A phenylalanine, the first of an adjacent pair in a hydrophobic loop, was the most distinctive residue of the site on the target, a GRAM domain-containing protein. The binder was a 65-residue minibinder. All structures and binding effects described here came from computation rather than measurement.

Target sequence: MKQPKTQLGAGETLLERWGANRTQSDQRAVGGHLYLTDQRLLFEPHRFDASLSGRGASVLLHDITDVVRVPRDLKHFFGGGLRARLGVVTARGTHLFVVNDLAGKARRILEERDRSRSSG

Starting binder sequence: SENDEVTVEELDPYLSDEKLQEVLKIAEKQGKTKAVKAFKKAKAAGADKKELIRTMLKYLNGNPQ

This is the structural model for those sequences.
Amino acid sequence: MKQPKTQLGAGETLLERWGANRTQSDQRAVGGHLYLTDQRLLFEPHRFDASLSGRGASVLLHDITDVVRVPRDLKHFFGGGLRARLGVVTARGTHLFVVNDLAGKARRILEERDRSRSSG
Amino acid sequence: SENDEVTVEELDPYLSDEKLQEVLKIAEKQGKTKAVKAFKKAKAAGADKKELIRTMLKYLNGNPQ
């Protein structure tokens, strides 16, 4: 499995790598990869999008309140609204991603969050 | 999923001529060169609004890479 460019922490294990578009604003979605580790979700923009001020994101599994399906928002399609989005809910806000197999990925993230809490 | 694609008919009510120009500006700012070129070519050829939307969806379909 291809590794993220971001250095993983000591003992952090990479579990999944998904193609994703992350909503950065109502008018901007950034293409990249969403990595699931045993500690966090990590979004890395593609090199091209990073050169156009595309931003990464890191969300600890511990901080995830819920993972939900957010319906399409056709008024803001450049922000990712052409597709239903994976909503990763935290106390600081919701991260929105367009991914394939949204329901399966949502379930997988919640399973890893729950595993991290049980091991804890 | 593959069955979650948007249609021209669904988008048409949200895309006035003014909004289409705004979308083109955003696509240009984001470096979507193929989409911008295809849109400008279609417009120069006299494409109507729905054909312009169809052209944009061909290049700006929202799918993850």
């Amino acid at each position: 499995m291809k590794q993220p460019k971001t250095q993983l922490g000591a003992g952090e294990t990479l579990l999944e790598r998904w193609g994703a578009n992350r909503t950065q604003s109502d008018q901007r979605a950034v293409g990249g990869h969403l990595y699931l580790t045993d500690q966090r979700l990590l979004f890395e923009p593609h090199r091209f999008d990073a050169s156009l001020s595309g931003r990464g994101a890191s969300v600890l599994l511990h901080d995830i309140t819920d993972v939900v399906r957010v319906p399409r928002d056709l008024k803001h399609f450049f922000g990712g609204g052409l597709r239903a989005r994976l909503g990763v809910v935290t106390a600081r806000g919701t991260h929105l991603f367009v991914v394939n197999d949204l329901a399966g990925k949502a379930r997988r993230i919640l399973e890893e969050r729950d595993r991290s809490r049980s091991s804890g | 999923s593959e069955n979650d694609e948007v249609t021209v008919e669904e988008l048409d009510p949200y895309l006035s001529d003014e909004k289409l120009q705004e979308v083109l500006k955003i696509a240009e700012k984001q470096g979507k060169t193929k989409a911008v070129k295809a849109f400008k070519k279609a417009k120069a050829a006299g494409a109507d609004k729905k054909e312009l939307i169809r052209t944009m969806l061909k290049y700006l379909n929202g799918n993850p890479q």

Initially, binder helices 2 and 4 met the target's Phe77 and Phe78, helix 1 lay against its Leu74 and Leu82, and the binder's C-terminal loop reached target Asn21. Each variant was made from, and compared with, the best design so far, termed the reference.

## Variant 1

With E10P/E22L/G62M, predicted binding suffered greatly. In the reference, binder Glu10 formed a salt bridge with target Arg72, Glu22 grazed target Gln27, and the Gly62 backbone hydrogen-bonded to target Asn21. The variant could not be placed reliably, but loss of the charge, a proline in helix 1 or reduced loop flexibility could each have contributed.

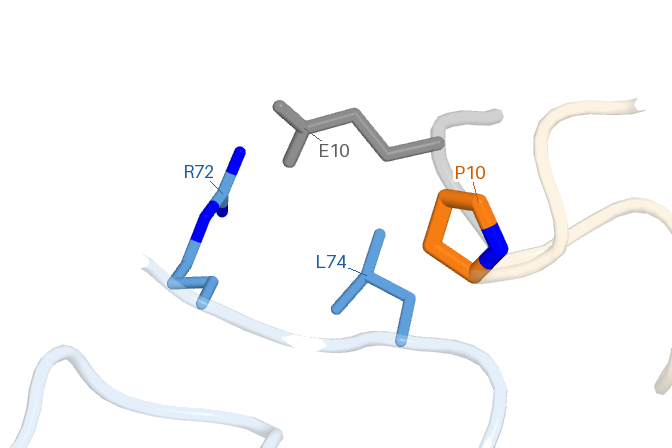
E10P is laid onto the reference pose near target Arg72 and Leu74, with the old side chain gray, the new one orange and target residues blue. Throughout, dashed lines are the polar contacts of just the one model drawn; the discussion ignores those that don't recur across predictions.

## Variant 2

The modelled interaction between the target and the E10F/L57I variant weakened sharply, leaving no dependable pose. Phenylalanine could not replace the ion pair between binder Glu10 and target Arg72. Binder Leu57 had only brushed target Leu82, so the lost charge seemed the likelier cause, although a β-branched isoleucine might also have disturbed helix 4.

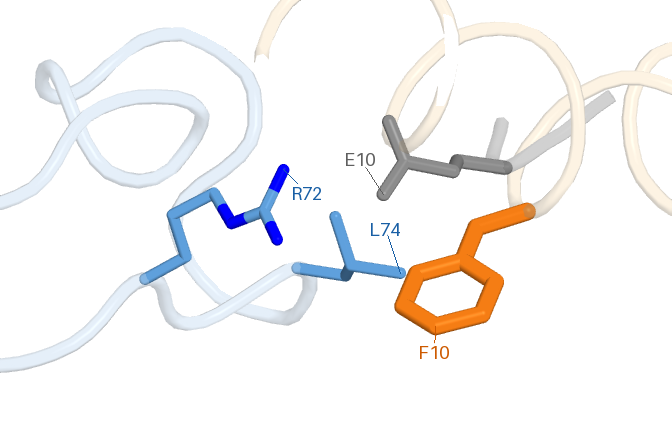
E10F is shown with target Arg72 and Leu74.

## Variant 3

For V6N/I26V, computed binding deteriorated severely relative to the reference. Binder Val6 had rested against target Leu74 and Leu82, and Ile26 against target Phe78. The new contacts were uncertain, but a polar asparagine would be a poor partner for leucines, and valine offered the aromatic ring less surface than isoleucine.

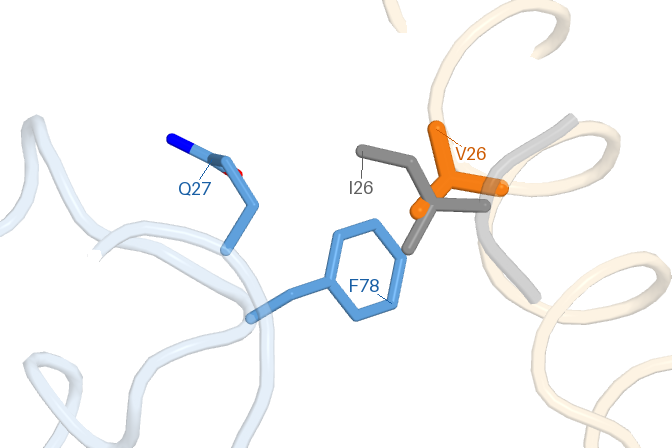
I26V is shown with target Gln27 and Phe78.

## Variant 4

Once edited by Q30L/Q65N, the binder was predicted to bind less strongly. Its Gln30 had hydrogen-bonded to the backbone of target Gln27 and lain against target Arg28, whereas its Gln65 made only marginal contact. No trustworthy pose emerged, though the inability of a leucine side chain to form that hydrogen bond offered one explanation.

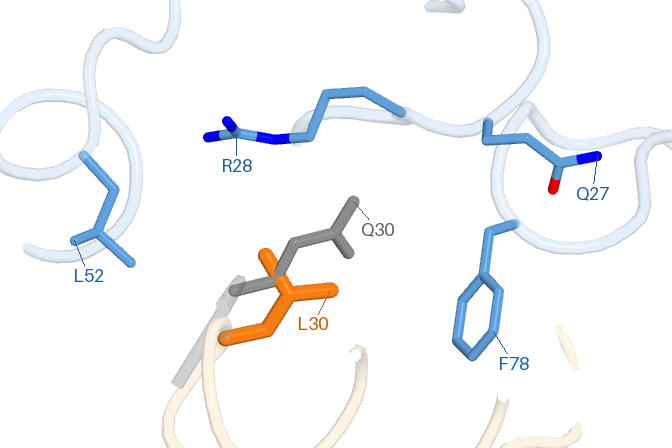
Q30L is shown with target Gln27, Arg28, Leu52 and Phe78.

## Variant 5

In the case of L11S/P64V, predicted binding suffered heavily, and the binder's position became uncertain. Binder Leu11 had contacted target Leu74 and Leu82, while Pro64 sat against target Ala20, Val99 and Asn100. Serine removed nonpolar surface and valine removed the backbone constraint of the proline ring; either could have been responsible.

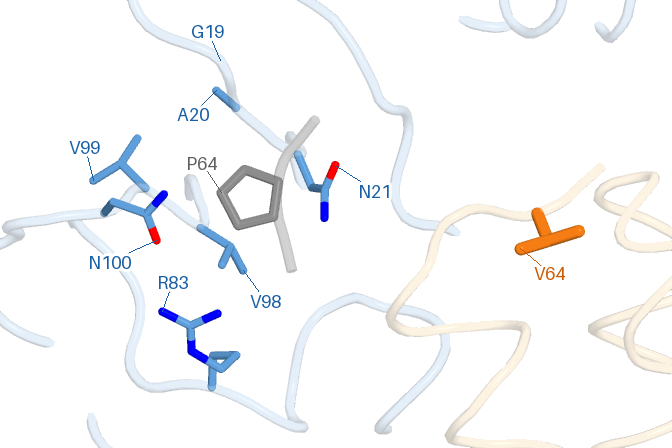
P64V is laid onto the reference pose near target Ala20, Val99 and Asn100.

## Variant 6

The computed interaction between the target and the Y14W/V23T variant suffered. Binder Tyr14 had leaned on target Leu74 and Lys75, and Val23 on target Phe77 and Phe78. Tryptophan may have been too bulky, or the threonine hydroxyl unsuited to the aromatic pair, but there was no reliable structure to distinguish these possibilities.

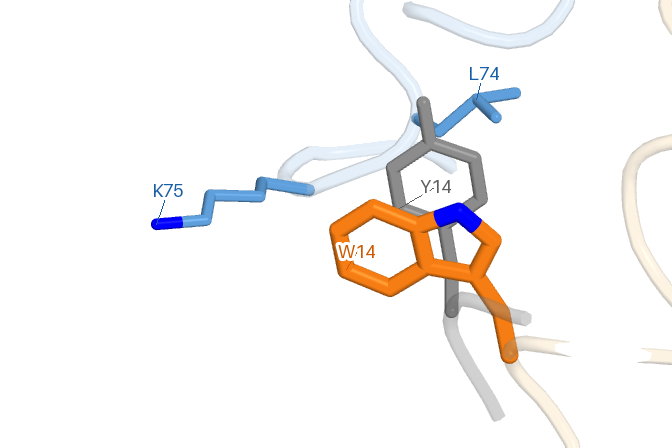
Y14W is shown with target Leu74 and Lys75.

## Variant 7

For L11A/I26V/A27S, predicted binding persisted essentially unchanged, and the reference was retained. Binder Ala11 lost target Leu82 and only skimmed Leu74. Target Phe78 stayed in contact with binder Val26 but scarcely met Ser27. Gains elsewhere, including a backbone hydrogen bond between binder Asp4 and target Ala84, may have offset these losses and that of the bond from binder Asn63 to target Asn21. Tolerance of smaller residues at positions 26 and 11 cast suspicion on V6N and P64V in the earlier variants.

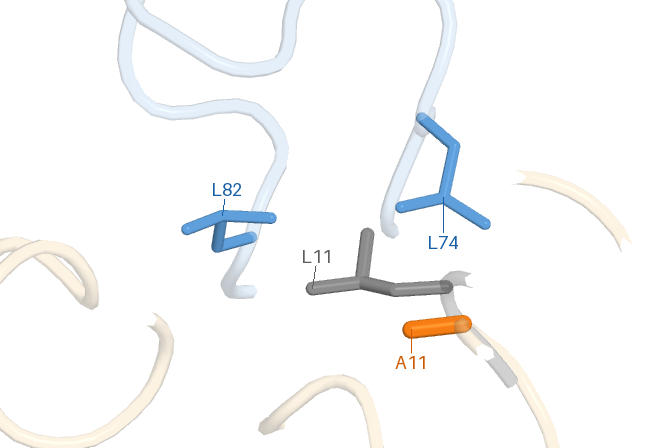
L11A is shown with target Leu74 and Leu82.

## Variant 8

Carrying E22A/L60F/P64A, the binder was expected to bind far less strongly, and its placement was unresolved. Binder Glu22 had been peripheral, but Leu60 had touched target Phe78, where a larger ring might have crowded the interface. Replacement of binder Pro64 again accompanied a large decline, suggesting that its fit near target Ala20 and Val99 mattered.

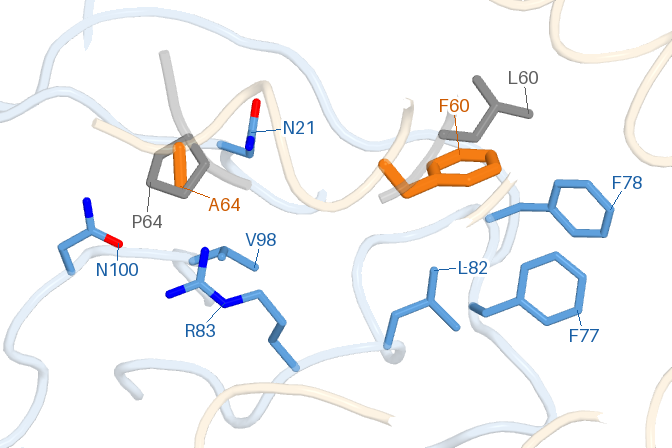
P64A and L60F are shown with target Asn21, Phe77, Phe78, Val98 and Asn100.

## Variant 9

With E5L/L11I/L60T, modelled binding suffered. Binder Glu5 had hardly touched target Arg72, whereas Leu11 and Leu60 had both engaged the target's hydrophobic loop. Their β-branched replacements might have altered the local backbone, but without a credible pose the cause remained open.

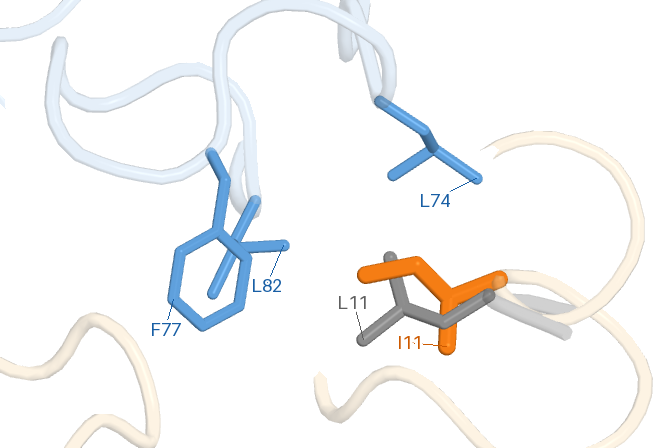
L11I is shown with target Leu74, Phe77 and Leu82.

## Variant 10

The predicted interaction between the target and the E10L/L15I/Q65L variant was greatly weakened, and its geometry could not be established. Isoleucine may have fitted target Phe77 less well than binder Leu15 had. More suggestively, a third uncharged replacement for binder Glu10 had coincided with a steep decline, pointing to the salt bridge with target Arg72.

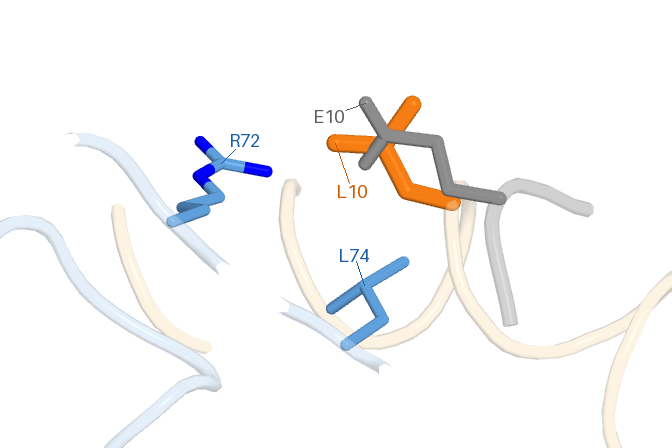
E10L is shown with target Arg72 and Leu74.

## Variant 11

For M56L/G62E, computed binding deteriorated relative to the reference, with no well-defined complex. Binder Met56 had lain against target Phe77, and Gly62 had offered its backbone to target Asn21. Glycine adopts conformations that are costly for other residues, so glutamate may have distorted this loop, although M56L could not be excluded.

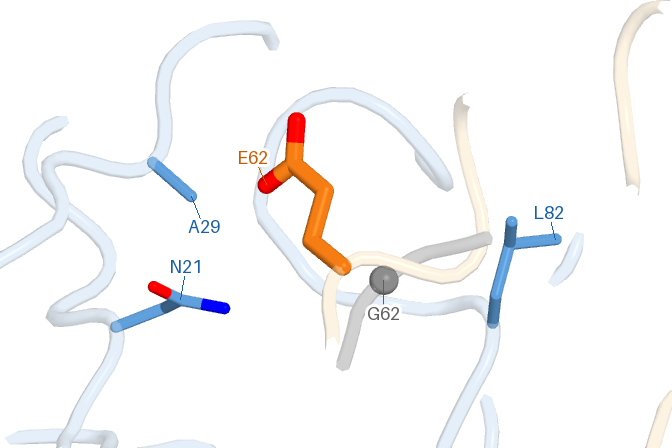
G62E is shown with target Asn21, Ala29 and Leu82.

## Variant 12

After the substitutions L11V/G62Q/P64L, the binder was predicted to bind much less strongly. Valine shortened the binder side chain facing target Leu74 and Leu82, and the loop beside target Ala20 and Asn21 lost both its glycine and its proline. New contacts could not be assigned, but a change in loop shape was plausible. The starting design remained the reference.

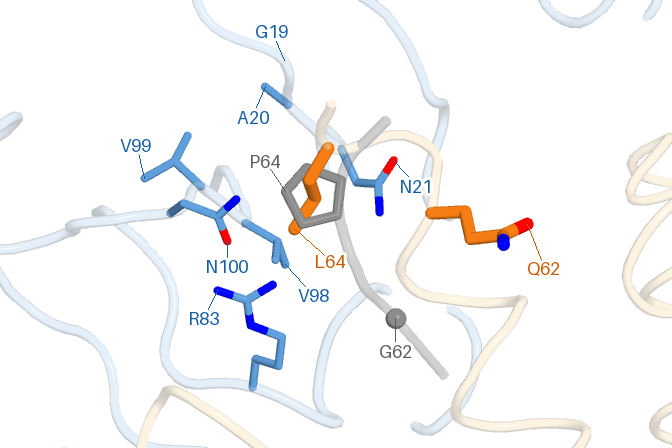
P64L and G62Q are shown with target Ala20, Asn21, Arg83 and Val99.

## Variant 13

In the case of L57M/L60S/N61G, predicted binding improved, and this variant became the reference. Binder Met57 reached target Phe77 and Leu82, where leucine had only brushed the latter. Binder residue 60 left target Phe78 for Phe77 and Leu82 and formed a backbone-to-backbone hydrogen bond with target Gly80. Binder Gly61, replacing a marginally engaged asparagine, bonded through its backbone to target Asn21.

Binder Val6 also gained a backbone hydrogen bond with target Leu82, while Leu11, Tyr14 and Leu15 of the binder gave up some packing. Smaller loop residues may have let the main chains approach more closely, but no single substitution could be credited.

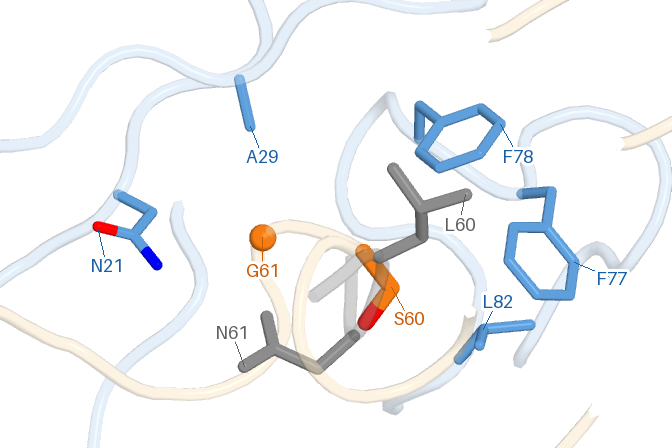
L60S and N61G are shown with target Asn21, Phe77, Phe78 and Leu82, with the old binder laid onto the new pose.

## Variant 14

The modelled interaction between the target and the K32I/Y59M variant suffered badly. Binder Lys32 and Tyr59 had both flanked target Phe78 in the new reference. The variant yielded no convincing pose; loss of aromatic packing from the tyrosine and a poor fit of isoleucine in the loop were both possible causes.

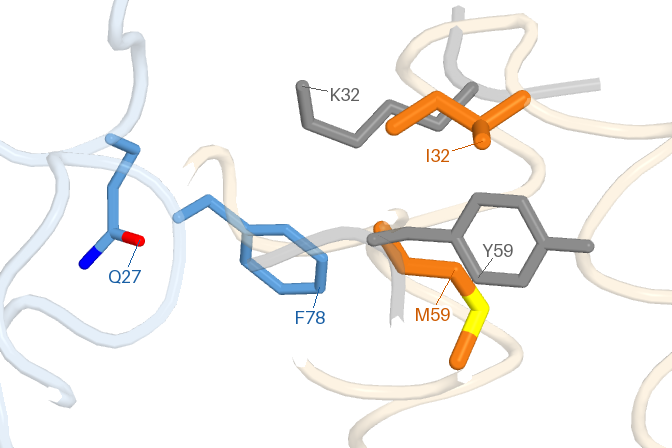
K32I and Y59M are shown with target Gln27 and Phe78.

## Variant 15

For K32L/M56L, computed binding improved relative to the reference, and both substitutions were carried forward. Binder Leu32 kept the contact with target Phe78, while Leu56 kept target Phe77 but lost Phe78. Binder Ile53 and Met57 also lost packing, so the contacts alone did not explain the gain. An uncharged leucine may simply have suited the aromatic ring better than lysine. The result also made G62E the likelier liability in variant 11.

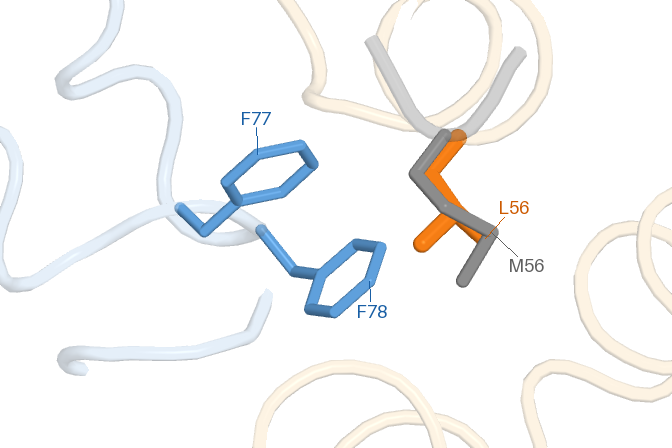
M56L is shown with target Phe77 and Phe78.

## Variant 16

Edited by V23M/A27V, the binder was expected to bind less strongly. Its Met23 still touched target Phe77 and Phe78, and its Val27 still met Phe78. However, binder Ile26 and Leu32 lost that ring and Gln30 lost target Gln27, even as binder Leu11 and Met57 gained target Phe77. The added bulk on helix 2 may have displaced neighbouring side chains.

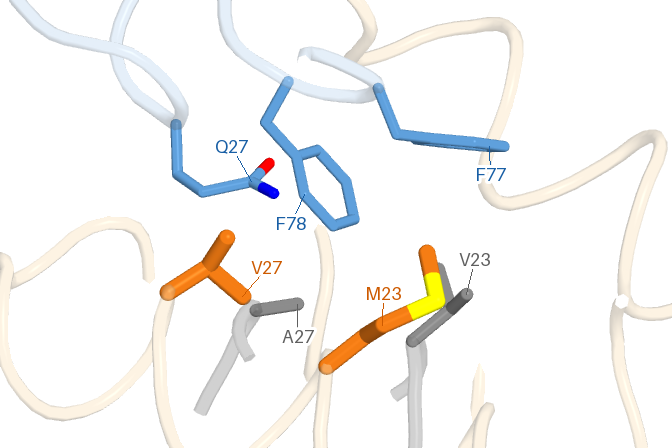
V23M and A27V are shown with target Gln27, Phe77 and Phe78.

## Variant 17

With P13K/V23L, predicted binding improved, giving a new reference. Binder Leu23 preserved packing against target Phe77 and Phe78, and Leu11 gained target Phe77 and Leu82. Binder position 13 had no persistent target contact before or after. Leucine may have filled the space beside the rings better, and removing proline may have steadied helix 1; these effects were not separated.

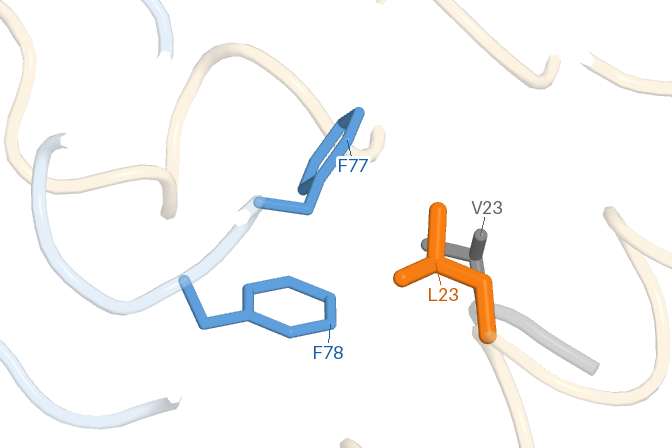
V23L is shown with target Phe77 and Phe78.

## Variant 18

The computed interaction between the target and the E5Y/S60D variant was essentially unaffected, and neither substitution was kept. Binder Tyr5 added target Leu82 to the existing Arg83 contact, and binder Glu2 reached target Asp101, Leu102 and Ala103, without evident benefit. Binder Asp60 reproduced the serine's packing and its backbone bond to target Gly80, suggesting that the main chain mattered most here.

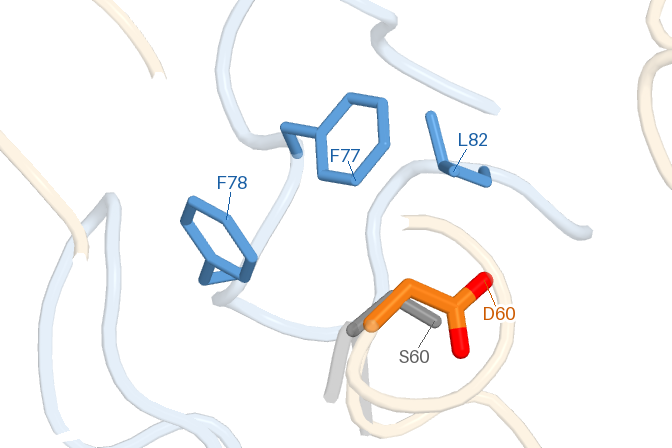
S60D is shown with target Phe77, Phe78 and Leu82.

## Final design and site preferences

The best design was variant 17, which carried P13K/V23L/K32L/M56L/L57M/L60S/N61G and was predicted to bind far better than the starting design.

Final binder sequence: SENDEVTVEELDKYLSDEKLQELLKIAEKQGLTKAVKAFKKAKAAGADKKELIRTLMKYSGGNPQ

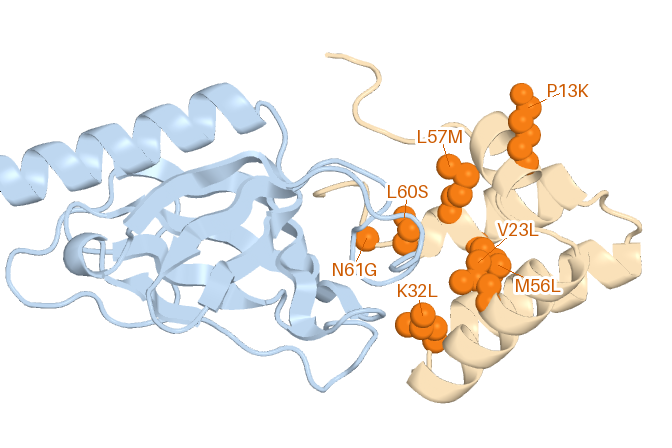
The final complex is shown with the target pale blue, the binder pale orange and side chains that differ from the start as orange spheres.

The predictions favored an aliphatic surface around target Phe77 and Phe78, supplied by binder Leu23, Ile26, Ala27, Leu32 and Leu56. Binder Val6, Leu11 and Tyr14 extended the packing over target Leu74, and an acidic residue at binder position 10 paired with target Arg72. The binder's C-terminal loop did best with serine or aspartate at 60 and glycine at 61 and 62, forming backbone hydrogen bonds to target Gly80, Asn21 and Arg83, and with Pro64 against target Ala20, Val98 and Val99.

Because substitutions were always combined, the liabilities were inferred. On the binder, the predictions disfavored removing the charge at 10, replacing Gly62 or Pro64, placing polar residues at 6 or 23, and enlarging 23 and 27 together. Overall, they favored closely fitting nonpolar side chains, an intact salt bridge and small loop residues that let the binder's backbone meet the target.